Researcher: The target is the Type I restriction enzyme R protein N-terminal domain-containing protein from Cyanophyceae: MSRPRIIQPGQSYTFSKYFDLPFSPEDILAELGCGYERERLQLPRTESLDKQTQQLQQLIERNLRRVKLLSEDARKQAIIAPILLEVCEIAQTQLNIEYAINVSDQLKGNLDYYIDKGKGLLVIEAKQADLSRGFTQLAVELIALSEWINLDKSVLYGAVTTGEDWRFARYNRQEKQITEDLKLYRVPEELPELIEILVGILSN

The starting binder is a nanobody, numbered sequentially along its chain: EVQLVESGGGLVQPGRSLTLSCAASGFVFRISSMGWYRQAPGKQRELVAAINGERINYADSVKGRFTISRDNAKNSIYLQMNSLRPEDTALYYCAARLRGEEDYYWGQGTQVTVSS

A model of the two together, with the target as the first chain:
């Protein structure tokens, strides 16, 4: 009659386990009490940063020529971390790498990257491939972060990325609603816009 | 043009009930997130109840006492408020978030006052 539950109450789930589950984001998130939609988001962004990102774009292009992108770690080192370090420099904040949180046996693990600038929060999940499954993991991480923090902030943002492709998520804490952005941002071609969005999310 | 019109507020005694209504127009109602928010003097606006498709969320302070409902044929949402308490006194707003948008559209609000 009804199918078995995806998330078993007596079992332990780290965030990376959700990547491996062969179910849709909508079904997994529903068992966590959260809604899911895919829509084009109007993401926060700052004014133009083209000049500020010029050197970063040159660095990324050099790295793309010199690094074999055969692993998640290669993508983190060659593309993602350089971008996030520049974002933190512009936003005048610090980057947390492999930030541990533990909300429950079903909501625990490390966030690949976490940036907290008081009023703005950002979670970045790095993947070698499969941004669709990676999005589920990011969504669960945002839900867990929402329970972990004690801030009066209604919206949390994150992105799942291979370094070259970036997809944003928005979590509305009041509605318990995850939105997957329809737009995919490409590096290096759209790097200035990506930086403007990442800094915009963190800005007050 | 998005319009949200609340009605049903008033002065009631503790323990009594009220029903708020919100008539909506100017957008695709059935796929939008709708909700009731409230703001007491000197406090921030807070969620009371939200409805998006079949998913309903309530603030902890109103669970078991308040019920949100939606009528897609009339483009309306309702808030049944039972066992009202003085702390429920506030200006109640109907709100809509259209699919894919971050910002909310707000009604002008309807006052609910719970007092002896």

Modeller: All structures and substitution effects here are computed predictions, not measurements.

Researcher: Would Gly100His, in the binder's CDR3, strengthen its grip on the target?

Modeller: No, the predicted grip weakens, so the starting design remains the reference, our best so far. Gly100 only grazes target Glu37, Glu39, Arg40 and Leu41, and the mutant has no reliable pose. A ring may not fit there, or the loop may need glycine's flexibility.

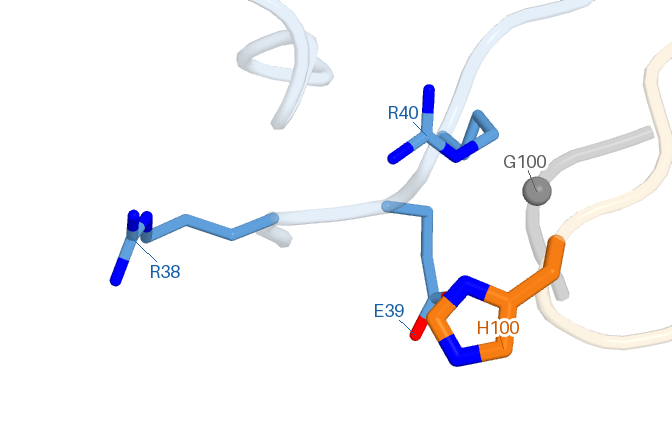
Gly100His overlaid on the reference pose, with the old residue gray, the new orange, and target Arg38, Glu39 and Arg40 blue. The close-ups each come from a single predicted structure, whose polar contacts are dashed; a bond that most other predictions lack is treated as absent in the text.

Researcher: True or false: Arg55Leu, in CDR2, strengthens binding.

Modeller: False; predicted binding gets far weaker. Arg55 rests against target Cys34 and Gly35 and hydrogen-bonds to the backbone of Glu175 and Lys176. Leucine's side chain cannot make those bonds, which may be why the mutant's placement is uncertain.

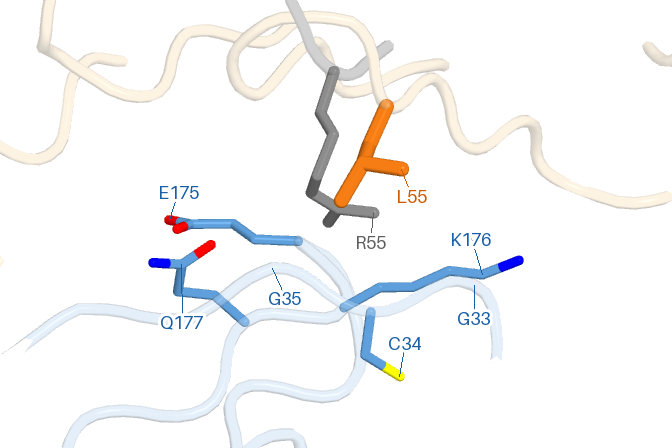
Arg55Leu with target Cys34, Gly35, Glu175 and Lys176.

Researcher: Does Arg55Val together with Arg97Asn reduce the binder's hold?

Modeller: Yes, the modelled hold is reduced, and no clear pose emerges. Besides losing Arg55, the binder gives up Arg97 in CDR3, which forms salt bridges with target Glu37 and Glu175. Either substitution could be responsible.

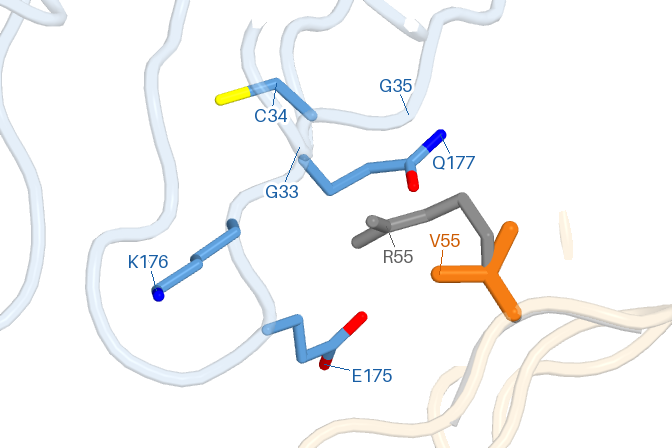
Arg55Val overlaid on the reference pose, with target Cys34, Gly35, Glu175 and Lys176.

Researcher: How would Arg97Ser alone change the interaction?

Modeller: It is predicted to weaken it greatly, leaving the pose unresolved. Serine removes a positive charge near target Arg170, but losing the salt bridges probably outweighs that relief. The contacts don't explain why the preceding double mutant suffers less.

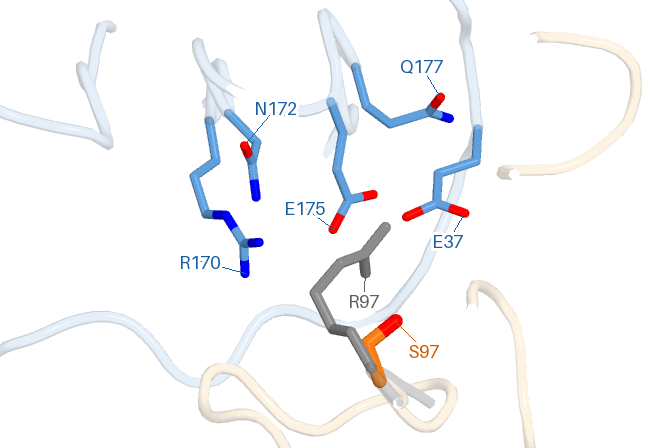
Arg97Ser overlaid on the reference pose, with target Glu37, Arg170 and Glu175.

Researcher: Is the Tyr104Arg mutant, in CDR3, going to bind worse?

Modeller: Yes, far worse in the prediction. Tyr104 hydrogen-bonds to target Asn172 and Glu175. Arginine could in principle pair with that glutamate, yet the mutant finds no convincing fit, suggesting that tyrosine's shape and reach matter more than a complementary charge.

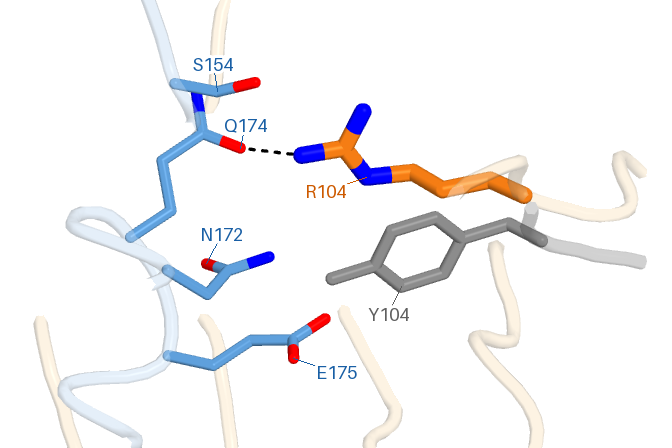
Tyr104Arg with target Asn172, Gln174 and Glu175.

Researcher: Is Asn52Tyr, in CDR2, likely to hurt the interaction?

Modeller: No, it is predicted to help, and this mutant becomes the reference. Asn52 hydrogen-bonds to target Gln177; tyrosine instead bonds to Glu37 and lies against both. Binder Ser33 gains packing with target Glu175, as does framework Tyr37 with Gln174, while binder Asn57 shifts its bond from the backbone of Glu175 to that of Gln174. The added packing seems to outweigh losses at target Glu37, namely its salt bridge with binder Arg97 and its packing with Arg99.

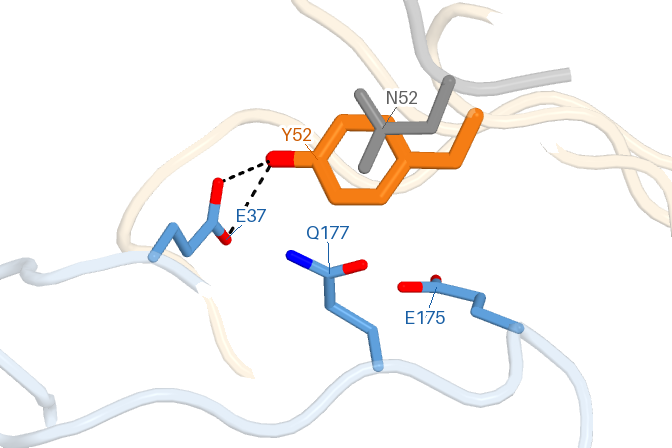
Asn52Tyr with target Glu37, Glu175 and Gln177.

Researcher: Would Tyr104Asn strengthen the grip?

Modeller: No, the computed grip weakens sharply, with no trustworthy pose. Asparagine can form hydrogen bonds, but is probably too short to reach target Asn172 and Glu175 as tyrosine does.

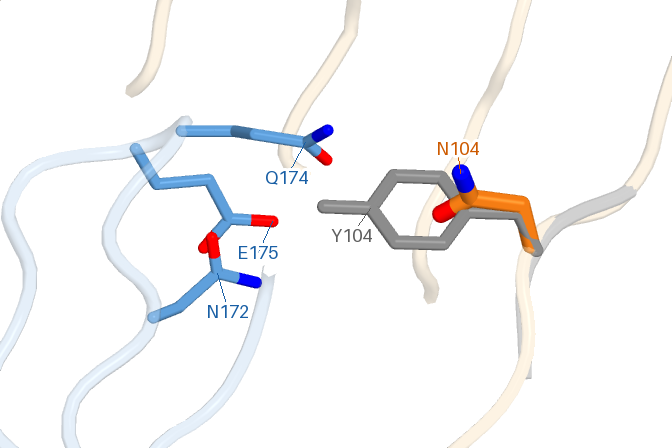
Tyr104Asn overlaid on the reference pose, with target Asn172, Gln174 and Glu175.

Researcher: True or false: Asn57His, in CDR2, strengthens binding.

Modeller: False; binding is expected to be much weaker. Asn57 bonds to the backbone of target Gln174 and leans against Lys176. The mutant cannot be placed reliably, perhaps because a ring cannot reproduce the small amide's bonding geometry.

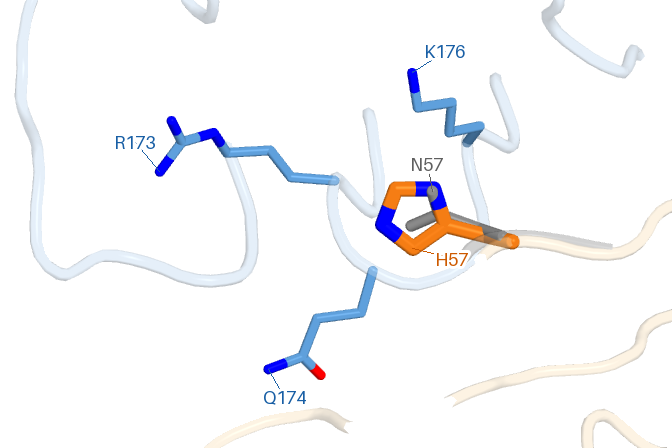
Asn57His overlaid on the reference pose, with target Arg173, Gln174 and Lys176.

Researcher: Does Ala50Gln, also in CDR2, reduce the hold?

Modeller: Yes, the predicted hold is greatly reduced. Ala50 just brushes target Gln174 and Glu175, and with glutamine the pose becomes uncertain. My inference is that light contact here leaves too little room for a longer side chain.

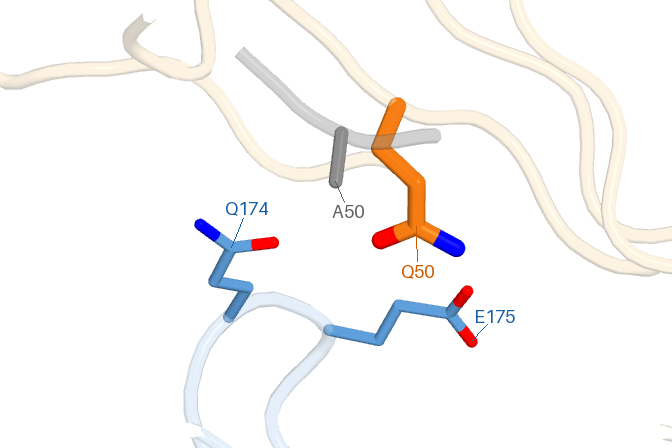
Ala50Gln with target Gln174 and Glu175.

Researcher: How would Glu102His with Tyr104Gln, both in CDR3, change the interaction?

Modeller: They would weaken it severely, according to the prediction, which offers no dependable pose. In the reference, Glu102 hydrogen-bonds to target Tyr157, forms a salt bridge with Arg170, and sits against Gln42 and Arg170. Both its negative charge and the Tyr104 ring are removed, so their effects cannot be separated.

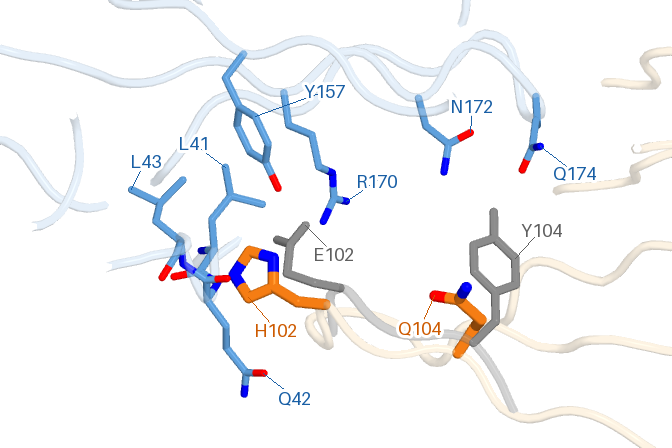
Glu102His and Tyr104Gln overlaid on the reference pose, with target Gln42, Tyr157, Arg170 and Asn172.

Researcher: Is the mutant with Tyr52Ile and Arg55His going to bind worse?

Modeller: No, it is predicted to bind better, and both substitutions enter the reference. Ile52 stays against target Gln177 but gives up tyrosine's contacts with Glu37. His55 keeps arginine's packing against target Cys34 and Gly35 and its bond to the Lys176 backbone, while exchanging a bond to Gln177 for one to the Glu175 backbone. Unlike leucine, histidine can both pack and hydrogen-bond, though neither substitution earns the credit alone.

Elsewhere, binder Ala50 replaces Ser33 in packing against target Glu175, binder Glu102 shifts its packing from Arg170 to Val155, and binder Tyr37 loses a hydrogen bond to Gln174.

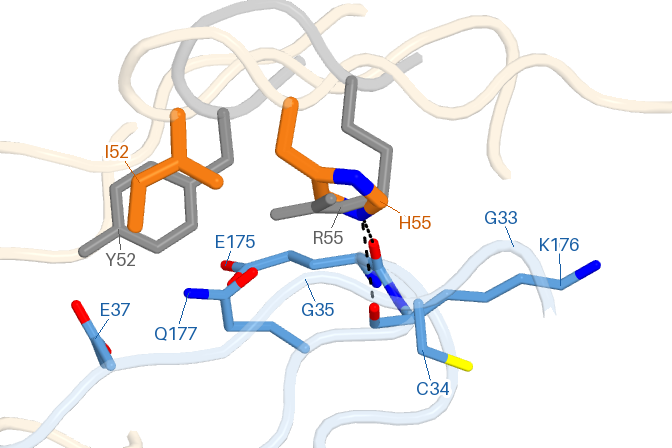
Tyr52Ile and Arg55His with target Cys34, Gly35, Glu37, Glu175, Lys176 and Gln177.

Researcher: Is Asn57His likely to hurt on this new reference?

Modeller: Yes, it is predicted to hurt badly, again without a settled pose. Asn57 now nestles against target Glu175 as well as Lys176 and still bonds to the Gln174 backbone. The nearby substitutions apparently make histidine no easier to accommodate.

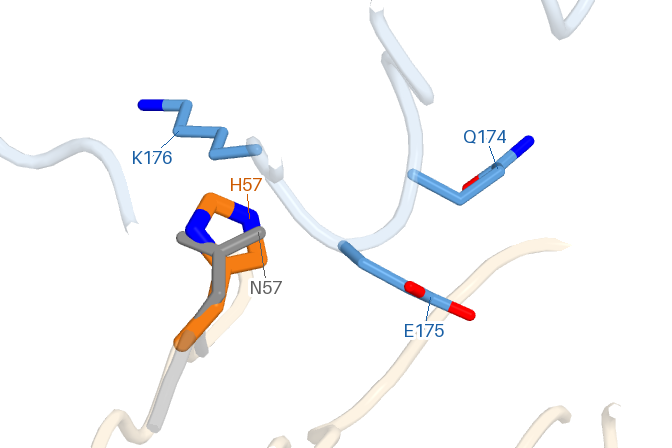
Asn57His overlaid on the reference pose, with target Gln174, Glu175 and Lys176.

Researcher: Would Ser33Gln, in CDR1, together with Ile52Tyr strengthen the grip?

Modeller: No, the modelled grip is far weaker and the placement doubtful. Ser33 hydrogen-bonds to target Glu175, and Ile52 touches Gln177. Tyrosine works at 52 in an earlier reference, which casts suspicion on the longer glutamine, but that reference lacks His55, so the cause stays open.

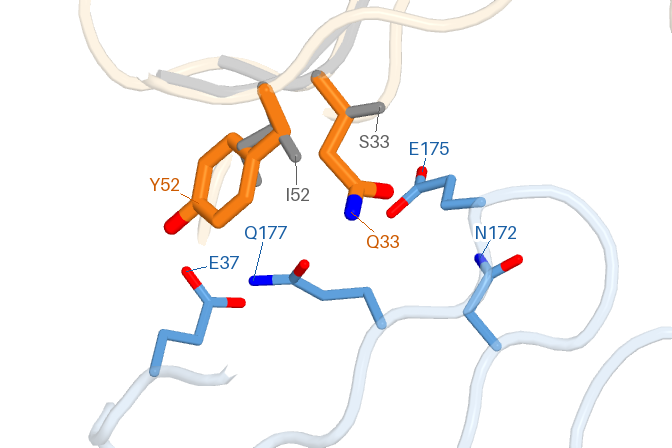
Ser33Gln and Ile52Tyr overlaid on the reference pose, with target Glu37, Glu175 and Gln177.

Researcher: True or false: Arg99His with Gly100Lys, in CDR3, strengthens binding.

Modeller: False; computed binding falls steeply, and no reliable arrangement appears. Arg99 lies against target Glu39, forms a salt bridge with it and bonds to the Arg38 backbone. Gly100 skims target residues 39 to 42 and Arg170. Lost arginine contacts, crowding by lysine or repulsion from Arg170 could each contribute.

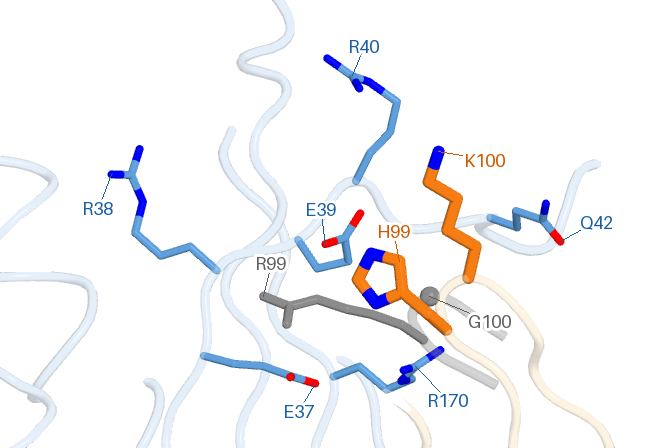
Arg99His and Gly100Lys overlaid on the reference pose, with target Arg38, Glu39, Gln42 and Arg170.

Researcher: Does Ser33His with Ile52Trp reduce the hold?

Modeller: Yes, the expected hold is much reduced, with no well-defined pose. Two rings replace the smaller side chains that meet target Glu175 and Gln177. Overcrowding is plausible, although I cannot assign it to either one.

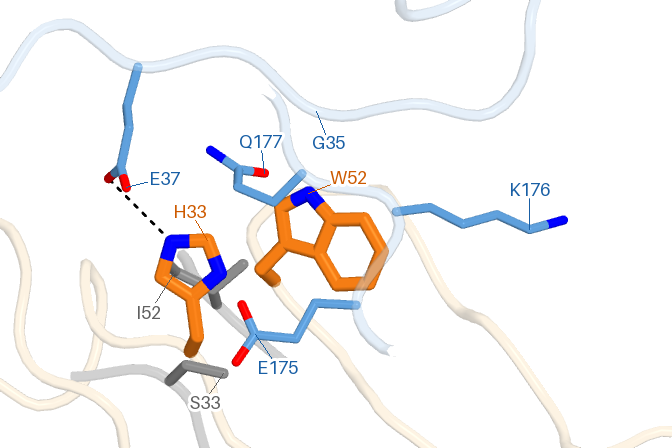
Ser33His and Ile52Trp with target Glu37, Glu175 and Gln177.

Researcher: How would Ile52Met with Arg97Ser change the interaction?

Modeller: The predicted interaction would be far weaker, and the binder's position is unclear. Methionine replaces the branched side chain against target Gln177, while serine cannot keep Arg97's salt bridge to Glu175. Arg97Ser alone is very damaging in the starting design, so it is the likelier cause, and we learn little about methionine.

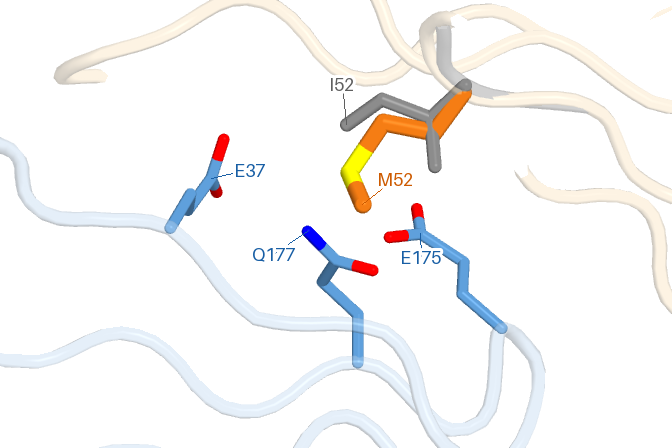
Ile52Met overlaid on the reference pose, with target Glu37, Glu175 and Gln177.

Researcher: Is the Ser32Asn mutant, in CDR1, going to bind worse?

Modeller: No, better by prediction, and it becomes the reference. Ser32 has no consistent target contact, whereas asparagine hydrogen-bonds to target Glu37, probably thanks to its longer reach. The gain comes even though binder Arg99 loses its salt bridge to Glu39 and its bond to the Arg38 backbone.

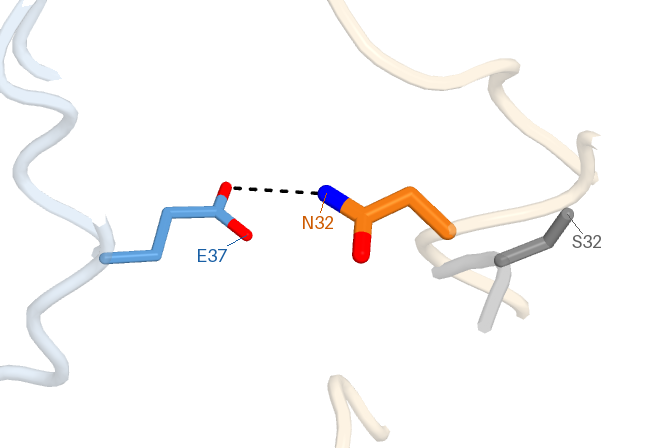
Ser32Asn with target Glu37.

Researcher: With Asn32 in place, is Asn57His likely to hurt the interaction?

Modeller: Yes, the predicted damage is large, so Asn57 stays. Histidine still rests against target Glu175 and Lys176, but the bond to the Gln174 backbone is gone. Binder Tyr37 gains a hydrogen bond to Gln174 without rescuing the mutant, which suggests that asparagine's backbone bond matters in particular.

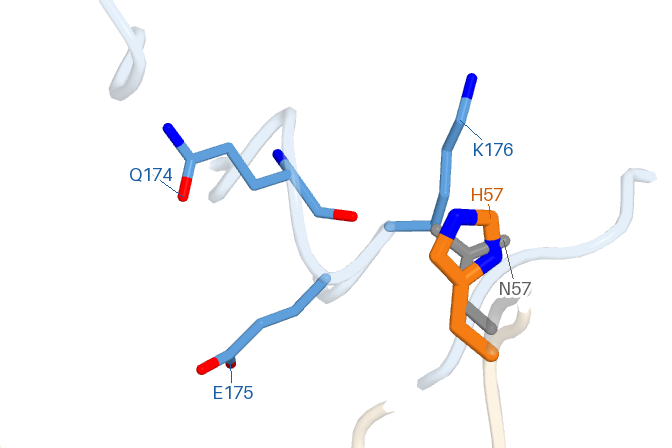
Asn57His with target Gln174, Glu175 and Lys176.

Researcher: Which design is best overall?

Modeller: The one carrying Ser32Asn, Asn52Ile and Arg55His relative to the start. It is predicted to bind far better than the starting design, with a confidently modelled interface: EVQLVESGGGLVQPGRSLTLSCAASGFVFRINSMGWYRQAPGKQRELVAAIIGEHINYADSVKGRFTISRDNAKNSIYLQMNSLRPEDTALYYCAARLRGEEDYYWGQGTQVTVSS

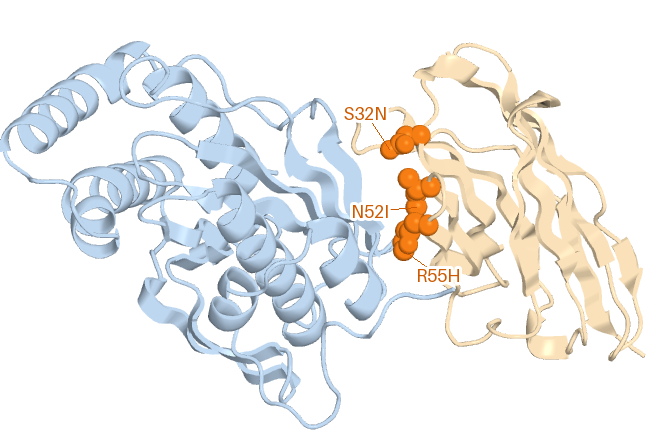
The whole final complex, with the target pale blue, the binder pale orange and side chains that differ from the start as orange spheres.

Researcher: What does this target want from a binder?

Modeller: The predictions favor a polar network around target Glu175, supplied by a small hydroxyl at binder position 33, arginine at 97 and tyrosine at 104, which also bonds to target Asn172. In CDR2, they favor side chains that bond to the backbone of target residues 174 to 176: asparagine at 57, and at 55 a histidine that also covers target Cys34 and Gly35. Alanine at 50, isoleucine at 52 and framework Leu47 provide packing.

Around that core, they favor asparagine at 32 for target Glu37. The best design also keeps Arg99 against target Glu39, Glu102 bonded to target Tyr157, and Gly100, whose backbone bonds to target Gln42 and Arg170.

They disfavor histidine at 57 or 100, glutamine at 50, leucine at 55, serine at 97, and arginine or asparagine at 104. Enlarging 33 and 52 together also fares poorly, though those pairs don't show which position sets the limit.